# Fitting a minibinder to an acidic patch on a Bacteroidota antitoxin domain

How does a small helical protein hold on to a surface that is part charge and part grease? This site, on an antitoxin Xre/MbcA/ParS-like toxin-binding domain-containing protein from Bacteroidota, mixes glutamates with aromatic and aliphatic side chains. Its polar groups give up water reluctantly, so a binder has to supply partners for them while fitting the nonpolar surface in between.

Target sequence: MATIKLKNYKQIIDEIPEVNDFTNVYFYVNRYNIDQKYIKYLDDLSGLKDEIISNWLNITTRTYRNYKTKDVSLKDNTKEHIVLLLSLYKHGIEVFETKEEFEKWLTAPNILLDKKAPMDFLDTVSGLKFIDNRLTAMEYGENV

Starting binder, 74 residues: MSPEEEFARVQAEIKAAIAALDDPELRERFGERFRELNRKAARSVYGSEEARNDPAGFLRLLAEAWRVRDRLAQ

Backbone model:
Amino acid sequence: MATIKLKNYKQIIDEIPEVNDFTNVYFYVNRYNIDQKYIKYLDDLSGLKDEIISNWLNITTRTYRNYKTKDVSLKDNTKEHIVLLLSLYKHGIEVFETKEEFEKWLTAPNILLDKKAPMDFLDTVSGLKFIDNRLTAMEYGENV
Amino acid sequence: MSPEEEFARVQAEIKAAIAALDDPELRERFGERFRELNRKAARSVYGSEEARNDPAGFLRLLAEAWRVRDRLAQ
Repeated sequence: MATIKLKNYKQIIDEIPEVNDFTNVYFYVNRYNIDQKYIKYLDDLSGLKDEIISNWLNITTRTYRNYKTKDVSLKDNTKEHIVLLLSLYKHGIEVFETKEEFEKWLTAPNILLDKKAPMDFLDTVSGLKFIDNRLTAMEYGENV
Repeated sequence: MSPEEEFARVQAEIKAAIAALDDPELRERFGERFRELNRKAARSVYGSEEARNDPAGFLRLLAEAWRVRDRLAQ
């Protein structure tokens, strides 16, 4: 299948599907060329250390840095996880207005999460969906 | 009743009123308005110290909630 190469970060974020729209996430990952621009955008968007992001992606910090500096092929599960993290950030920024405020919530221990931080769940697809569901719950007036 | 308790009550009323709408376009428009209102409320709970310590801002939010409810009652 021929893939579509988006030109810039605005196009990436405008087209990015919602975390819980699993069908559209699948089609997005297969329709678009998930290349180095996606890694760079995730890196630019996040104010967190490389060690945290690489842990989310289940890769070494060295591999993550290589993805930022070299034109290397990404594994399919890594592509999907990058798309989901970008989607989560889009949603979190919508709720909190800025990445800085979203990251304050993301990194803070939460009593309703057994004193874990929301960031502690982002190394799995199910954990990422769980955290996104909590952002949605806020939008419908539920306590999280 | 505290402003927070009043907000929660009005929030529940808005949610129920939107669910009762027959028109899908109207339901979507008020749904987005409702989500925007709730995002502002979430910032008062989970947001910055300034947002969490702003009782005048919360009263303005409550007034906004009353207006949304009243529009739905029309």

The structures and outcomes here were all computed: a model's rating of each predicted interface, rather than an experiment, decided every comparison.

The starting binder met the target with its second helix and the loop after it. A script chose the changes, applying each step to the best design so far, called the reference. Changed residues always belong to the binder.

## Step 1: A42->Y + R43->G

In helix 2, A42 rested against the target's M138. R43 formed a salt bridge with target E97 and hydrogen-bonded to the backbone of E94 and V95.

The variant scored far below the reference and had no reliable docked position. Tyrosine may have been too large for the alanine's space, while glycine removed the arginine's bonds and tends to loosen helices. Either could explain the drop.

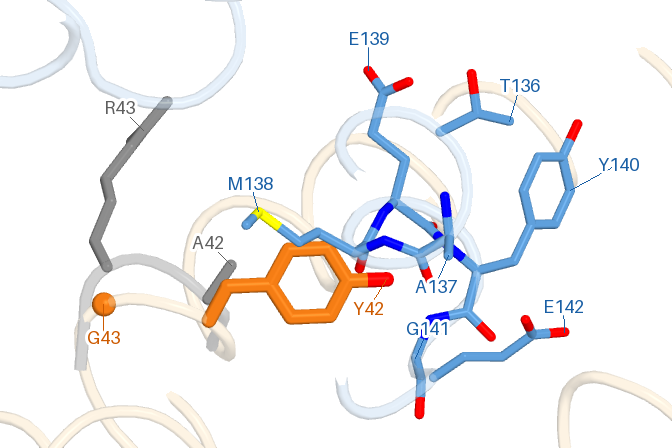
A42->Y + R43->G overlaid on the reference pose near target M138, E139 and Y140, with old side chains gray, new ones orange and target residues blue. Dashes in these pictures mark polar contacts in a single prediction; the discussion ignores those that don't recur across predictions.

## Step 2: R35->I + R71->E

R35, in helix 2, lay against the target's E139 and Y140 and hydrogen-bonded to the latter. R71, in helix 3, had no lasting target contact.

Predicted binding was about the same, and the reference stayed. I35 covered both target residues without the hydrogen bond, suggesting that the bond was dispensable. E71 remained off the interface.

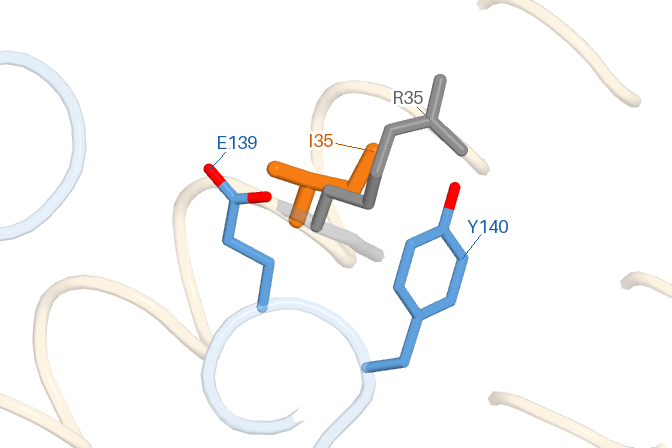
R35->I beside target E139 and Y140.

## Step 3: R27->K + V45->T

Both residues sat in helix 2, and neither touched the target consistently.

The variant scored roughly level with the reference and was not kept. The new side chains made no regular contacts either. The bond from binder R35 to target Y140 disappeared, again at no apparent cost.

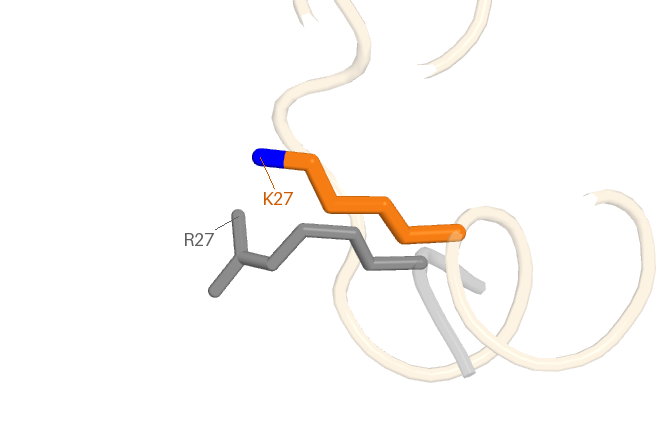
R27->K, with no target residue near enough to draw.

## Step 4: R35->V + A42->L

This step replaced the arginine lying on the target's E139 and Y140 and the alanine facing its M138.

Predicted binding was far weaker, and the model could not place the binder with confidence. Since isoleucine had been tolerated at 35, suspicion fell on the leucine, a second bulky replacement for A42. Valine's contribution was not tested separately, though.

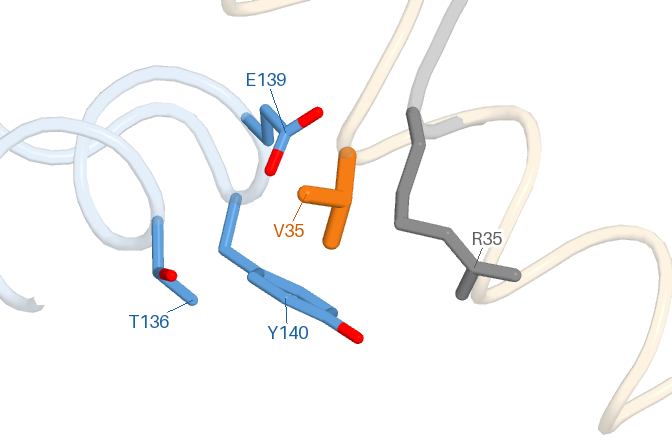
R35->V superimposed on the reference pose near target T136, E139 and Y140.

## Step 5: N38->I + S48->Y

N38, in helix 2, touched the target's E139 and Y140 and hydrogen-bonded to the E139 backbone. In the loop, S48 used its own backbone to bond to target E101.

The pair was expected to hurt badly, leaving no trustworthy complex. Isoleucine cannot replace an amide's hydrogen bond, and tyrosine may have crowded the loop.

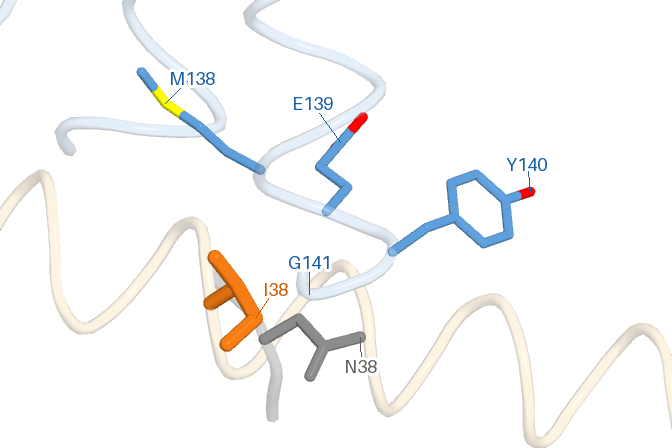
N38->I on the reference pose, next to target M138, E139, Y140 and G141.

## Step 6: R43->D + Y46->E

R43 paired with the target's E97 and nearby backbone. Y46, also in helix 2, nestled against target F96, M138 and V144 and hydrogen-bonded to the V144 backbone.

This design scored far below the reference, with its docking unresolved. Two carboxylates were probably repelled by the acidic surface, and they supplied neither the arginine's reach nor the tyrosine's ring.

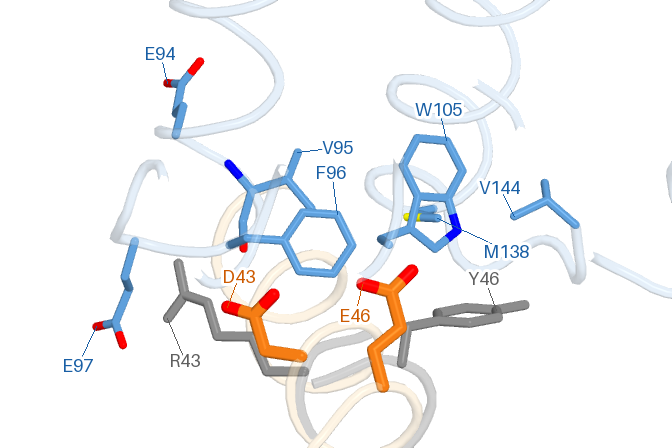
R43->D + Y46->E overlaid on the reference pose among target E94, V95, F96, E97, M138 and V144.

## Step 7: E4->R + A51->L

Neither E4 in helix 1 nor A51 in the loop had a persistent target contact.

Predicted binding was stronger, and this became the reference. L51 now reached the target's E101, and binder N38 gained a contact with target G141. Leucine plausibly extended the interface along the glutamate's nonpolar stem. R4 stayed clear of the target, but making the binder more positive may also have contributed.

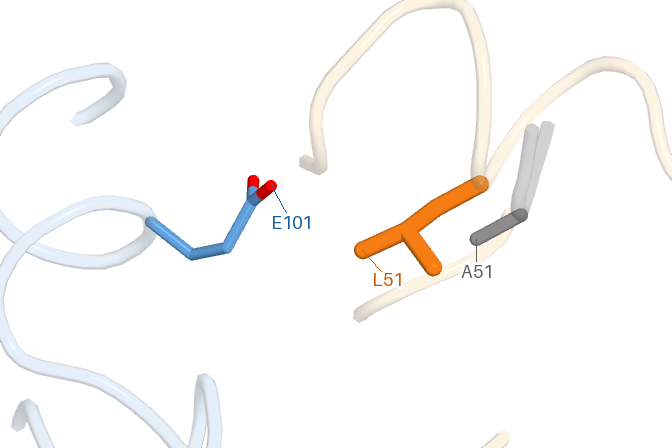
A51->L next to target E101.

## Step 8: R35->I + E49->P

R35 still lay against the target's E139 and Y140, with a hydrogen bond to Y140. The loop residue E49 had no regular partner on the target.

Together the changes were expected to help, and both were carried forward. I35 kept the packing on both residues, P49 added no contact, and the touch between binder N38 and target G141 vanished. The contacts therefore did not explain the gain. Proline may have stiffened the loop or usefully removed a negative charge, though isoleucine could share the credit.

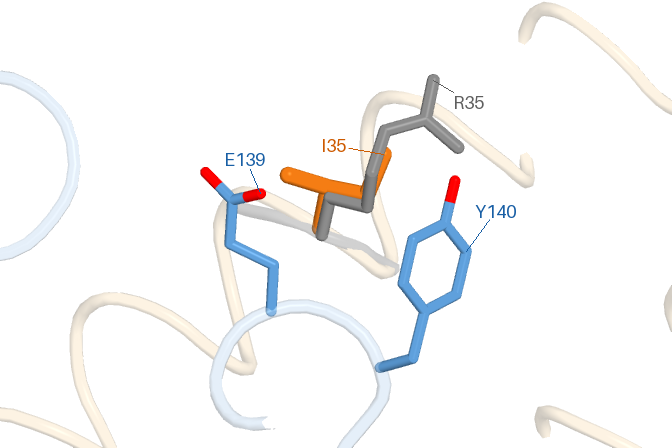
R35->I against target E139 and Y140.

## Step 9: I18->V + I35->R

I18, in helix 1, did not engage the target, whereas I35 covered its E139 and Y140.

The variant scored below the reference and was dropped. The restored arginine touched only Y140, and V18 remained off the interface. Isoleucine may have fitted better in this version of the binder, or the smaller valine may have loosened the binder's own packing.

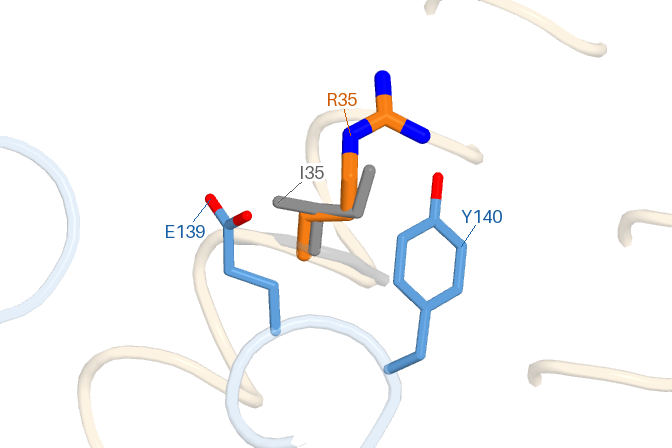
I35->R near target E139 and Y140.

## Step 10: R39->M + Y46->F

R39, in helix 2, formed salt bridges with the target's E94 and E139 and leaned on V95. Y46 lay against target F96, M138 and V144, bonding to the backbone of the last.

Predicted binding was much weaker, and no dependable pose emerged. Both replacements kept much of the original bulk but lost a polar group, the charge at 39 and the hydroxyl at 46. Shape alone was apparently insufficient at one or both positions.

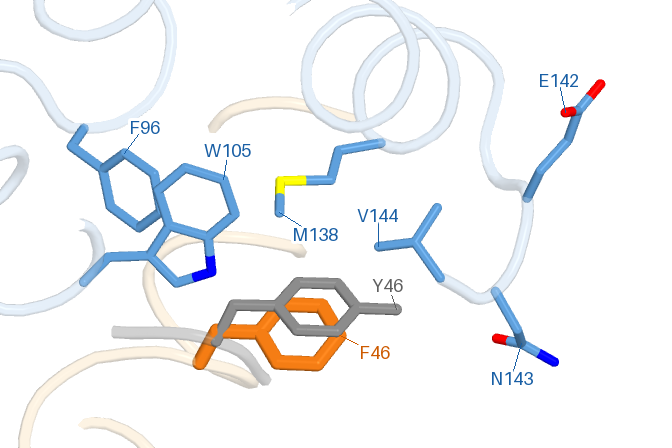
Y46->F superimposed on the reference pose near target F96, W105, M138 and V144.

## Step 11: A19->E + R27->K + A41->H + R71->E

These residues were spread over all three helices, and none made sustained contact with the target.

The combination scored above the reference and replaced it. None of the new side chains engaged the target either, so the contacts offered no explanation. K27 and E71 had each appeared in a neutral pair, which hinted at E19 or H41 without isolating either.

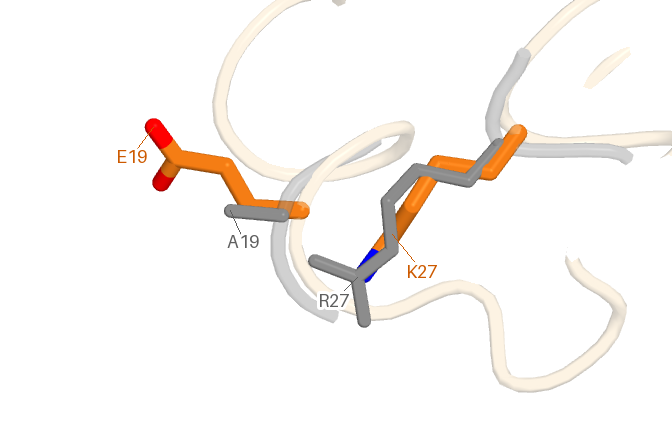
A19->E + R27->K, with no target residue close enough to show.

## Step 12: N38->T + Y46->M

N38 touched the target's E139 and bonded to its backbone. Y46 bonded to the backbone of target V144 while contacting F96 and M138.

These changes were expected to hurt severely, and the binder's placement became uncertain. Threonine is polar but may have been too short to stand in for asparagine. Methionine offered nonpolar surface without tyrosine's ring or hydroxyl.

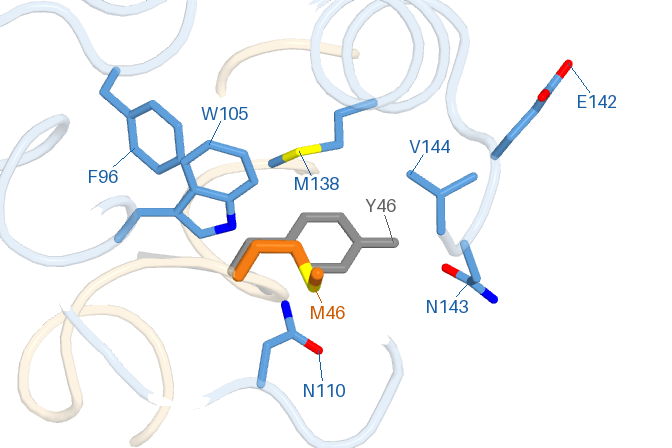
Y46->M near target F96, W105, M138 and V144.

## Step 13: K15->E + L51->Y

K15, in helix 1, only grazed the target's Y140. L51 rested on target E101.

Predicted binding was weaker, so the reference stood. E15 had no steady contact. Y51 kept the E101 contact and added a hydrogen bond to target E97, but binder R43 lost its salt bridge to that same glutamate. The tyrosine may have displaced a more valuable interaction, although the charge reversal at 15 could also have cost something.

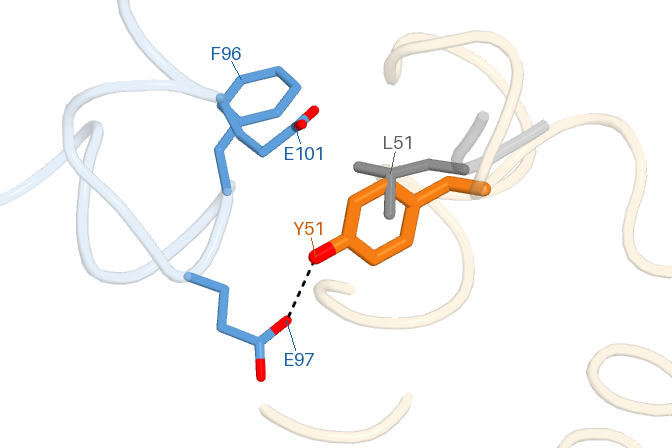
L51->Y beside target F96, E97 and E101.

## Step 14: F34->Y + R43->E

F34, in helix 2, brushed the target's E139 and Y140. R43 lay along target V95, F96 and E97, with its salt bridge and backbone hydrogen bonds in place.

The design scored far below the reference and yielded no convincing complex. Charge reversal at 43 was the likelier cause, since glutamate would repel E97 and could not donate bonds to backbone carbonyls. The added hydroxyl at 34 was not tested alone.

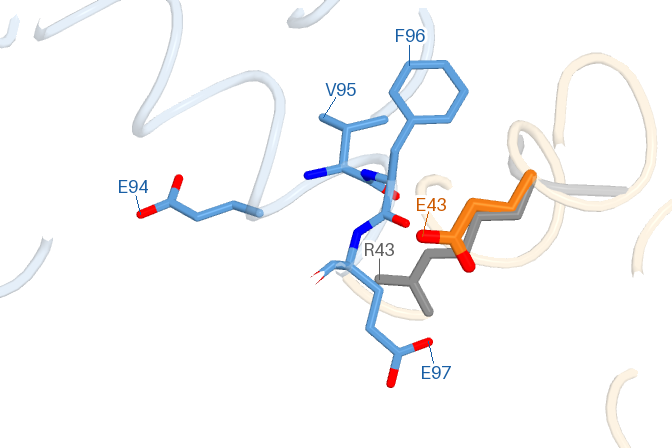
R43->E overlaid on the reference pose beside target E94, V95, F96 and E97.

## Step 15: R43->L + Y46->F + S48->G + E50->N

R43 held the target's E94 to E97 stretch, and Y46 met its F96, M138 and V144. In the loop, S48 hydrogen-bonded to target E101 and E50 lightly touched target K104.

Predicted binding was far weaker, with no settled arrangement of the two chains. Leucine and phenylalanine removed polar anchors together, and glycine may have made the loop too flexible. The individual costs could not be separated.

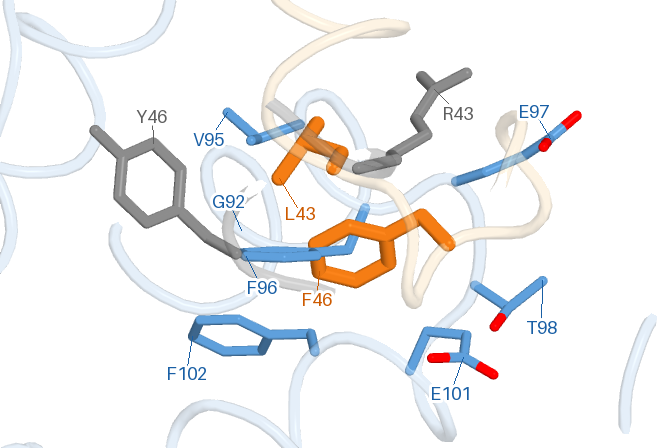
R43->L + Y46->F on the reference pose near target V95, F96, E97 and E101.

## Step 16: N38->K + R39->H + R43->L + L51->A

N38 bonded to the target's E139 backbone, R39 bridged its E94 and E139, R43 paired with its E97, and L51 touched its E101.

The set was expected to hurt greatly, and the model found no credible docking. Histidine is short and mostly neutral, leucine is uncharged, and alanine had not reached E101 before. Lysine brought a positive charge, but probably in the wrong place to make up for the lost bridges.

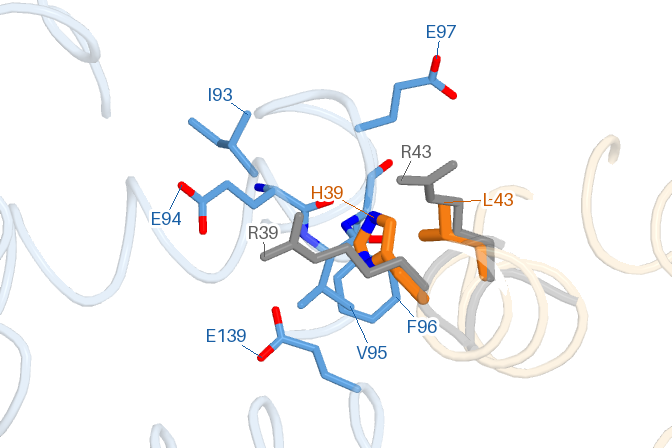
R39->H + R43->L superimposed on the reference pose near target E94, V95, E97 and E139.

## What this target wants from a binder

The best design came from step 11 and scored far above the start, with a confidently predicted interface. It carried E4->R + A19->E + R27->K + R35->I + A41->H + E49->P + A51->L + R71->E.

Final sequence: MSPREEFARVQAEIKAAIEALDDPELKERFGERFIELNRKHARSVYGSPELRNDPAGFLRLLAEAWRVRDELAQ

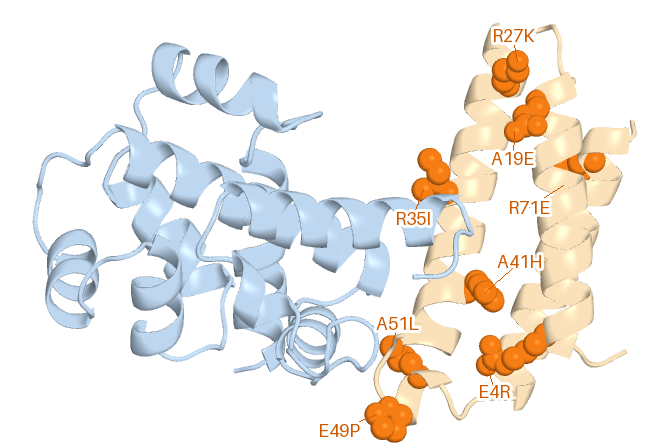
The final complex, with the target pale blue, the binder pale orange and side chains that differ from the start as orange spheres.

The predictions favored keeping the center of helix 2 intact. That meant arginine at 39 to bridge the target's E94 and E139, and arginine at 43 for its E97 and adjacent backbone. It also meant asparagine at 38 for the E139 backbone, a small alanine at 42 against M138, and tyrosine at 46 to cover F96 and M138 while bonding to V144. Every variant that altered one of these scored far lower, though always with other changes alongside, so their individual importance remains an inference.

At the edges, the predictions favored isoleucine at 35 over the target's E139 and Y140, with serine at 48 and leucine at 51 against its E101. Proline at 49 accompanied a gain without touching the target. They argued against acidic or nonpolar replacements for the central arginines, bulk at 42, loss of the ring or hydroxyl at 46, and a side chain at 51 that competes with R43 for the target's E97.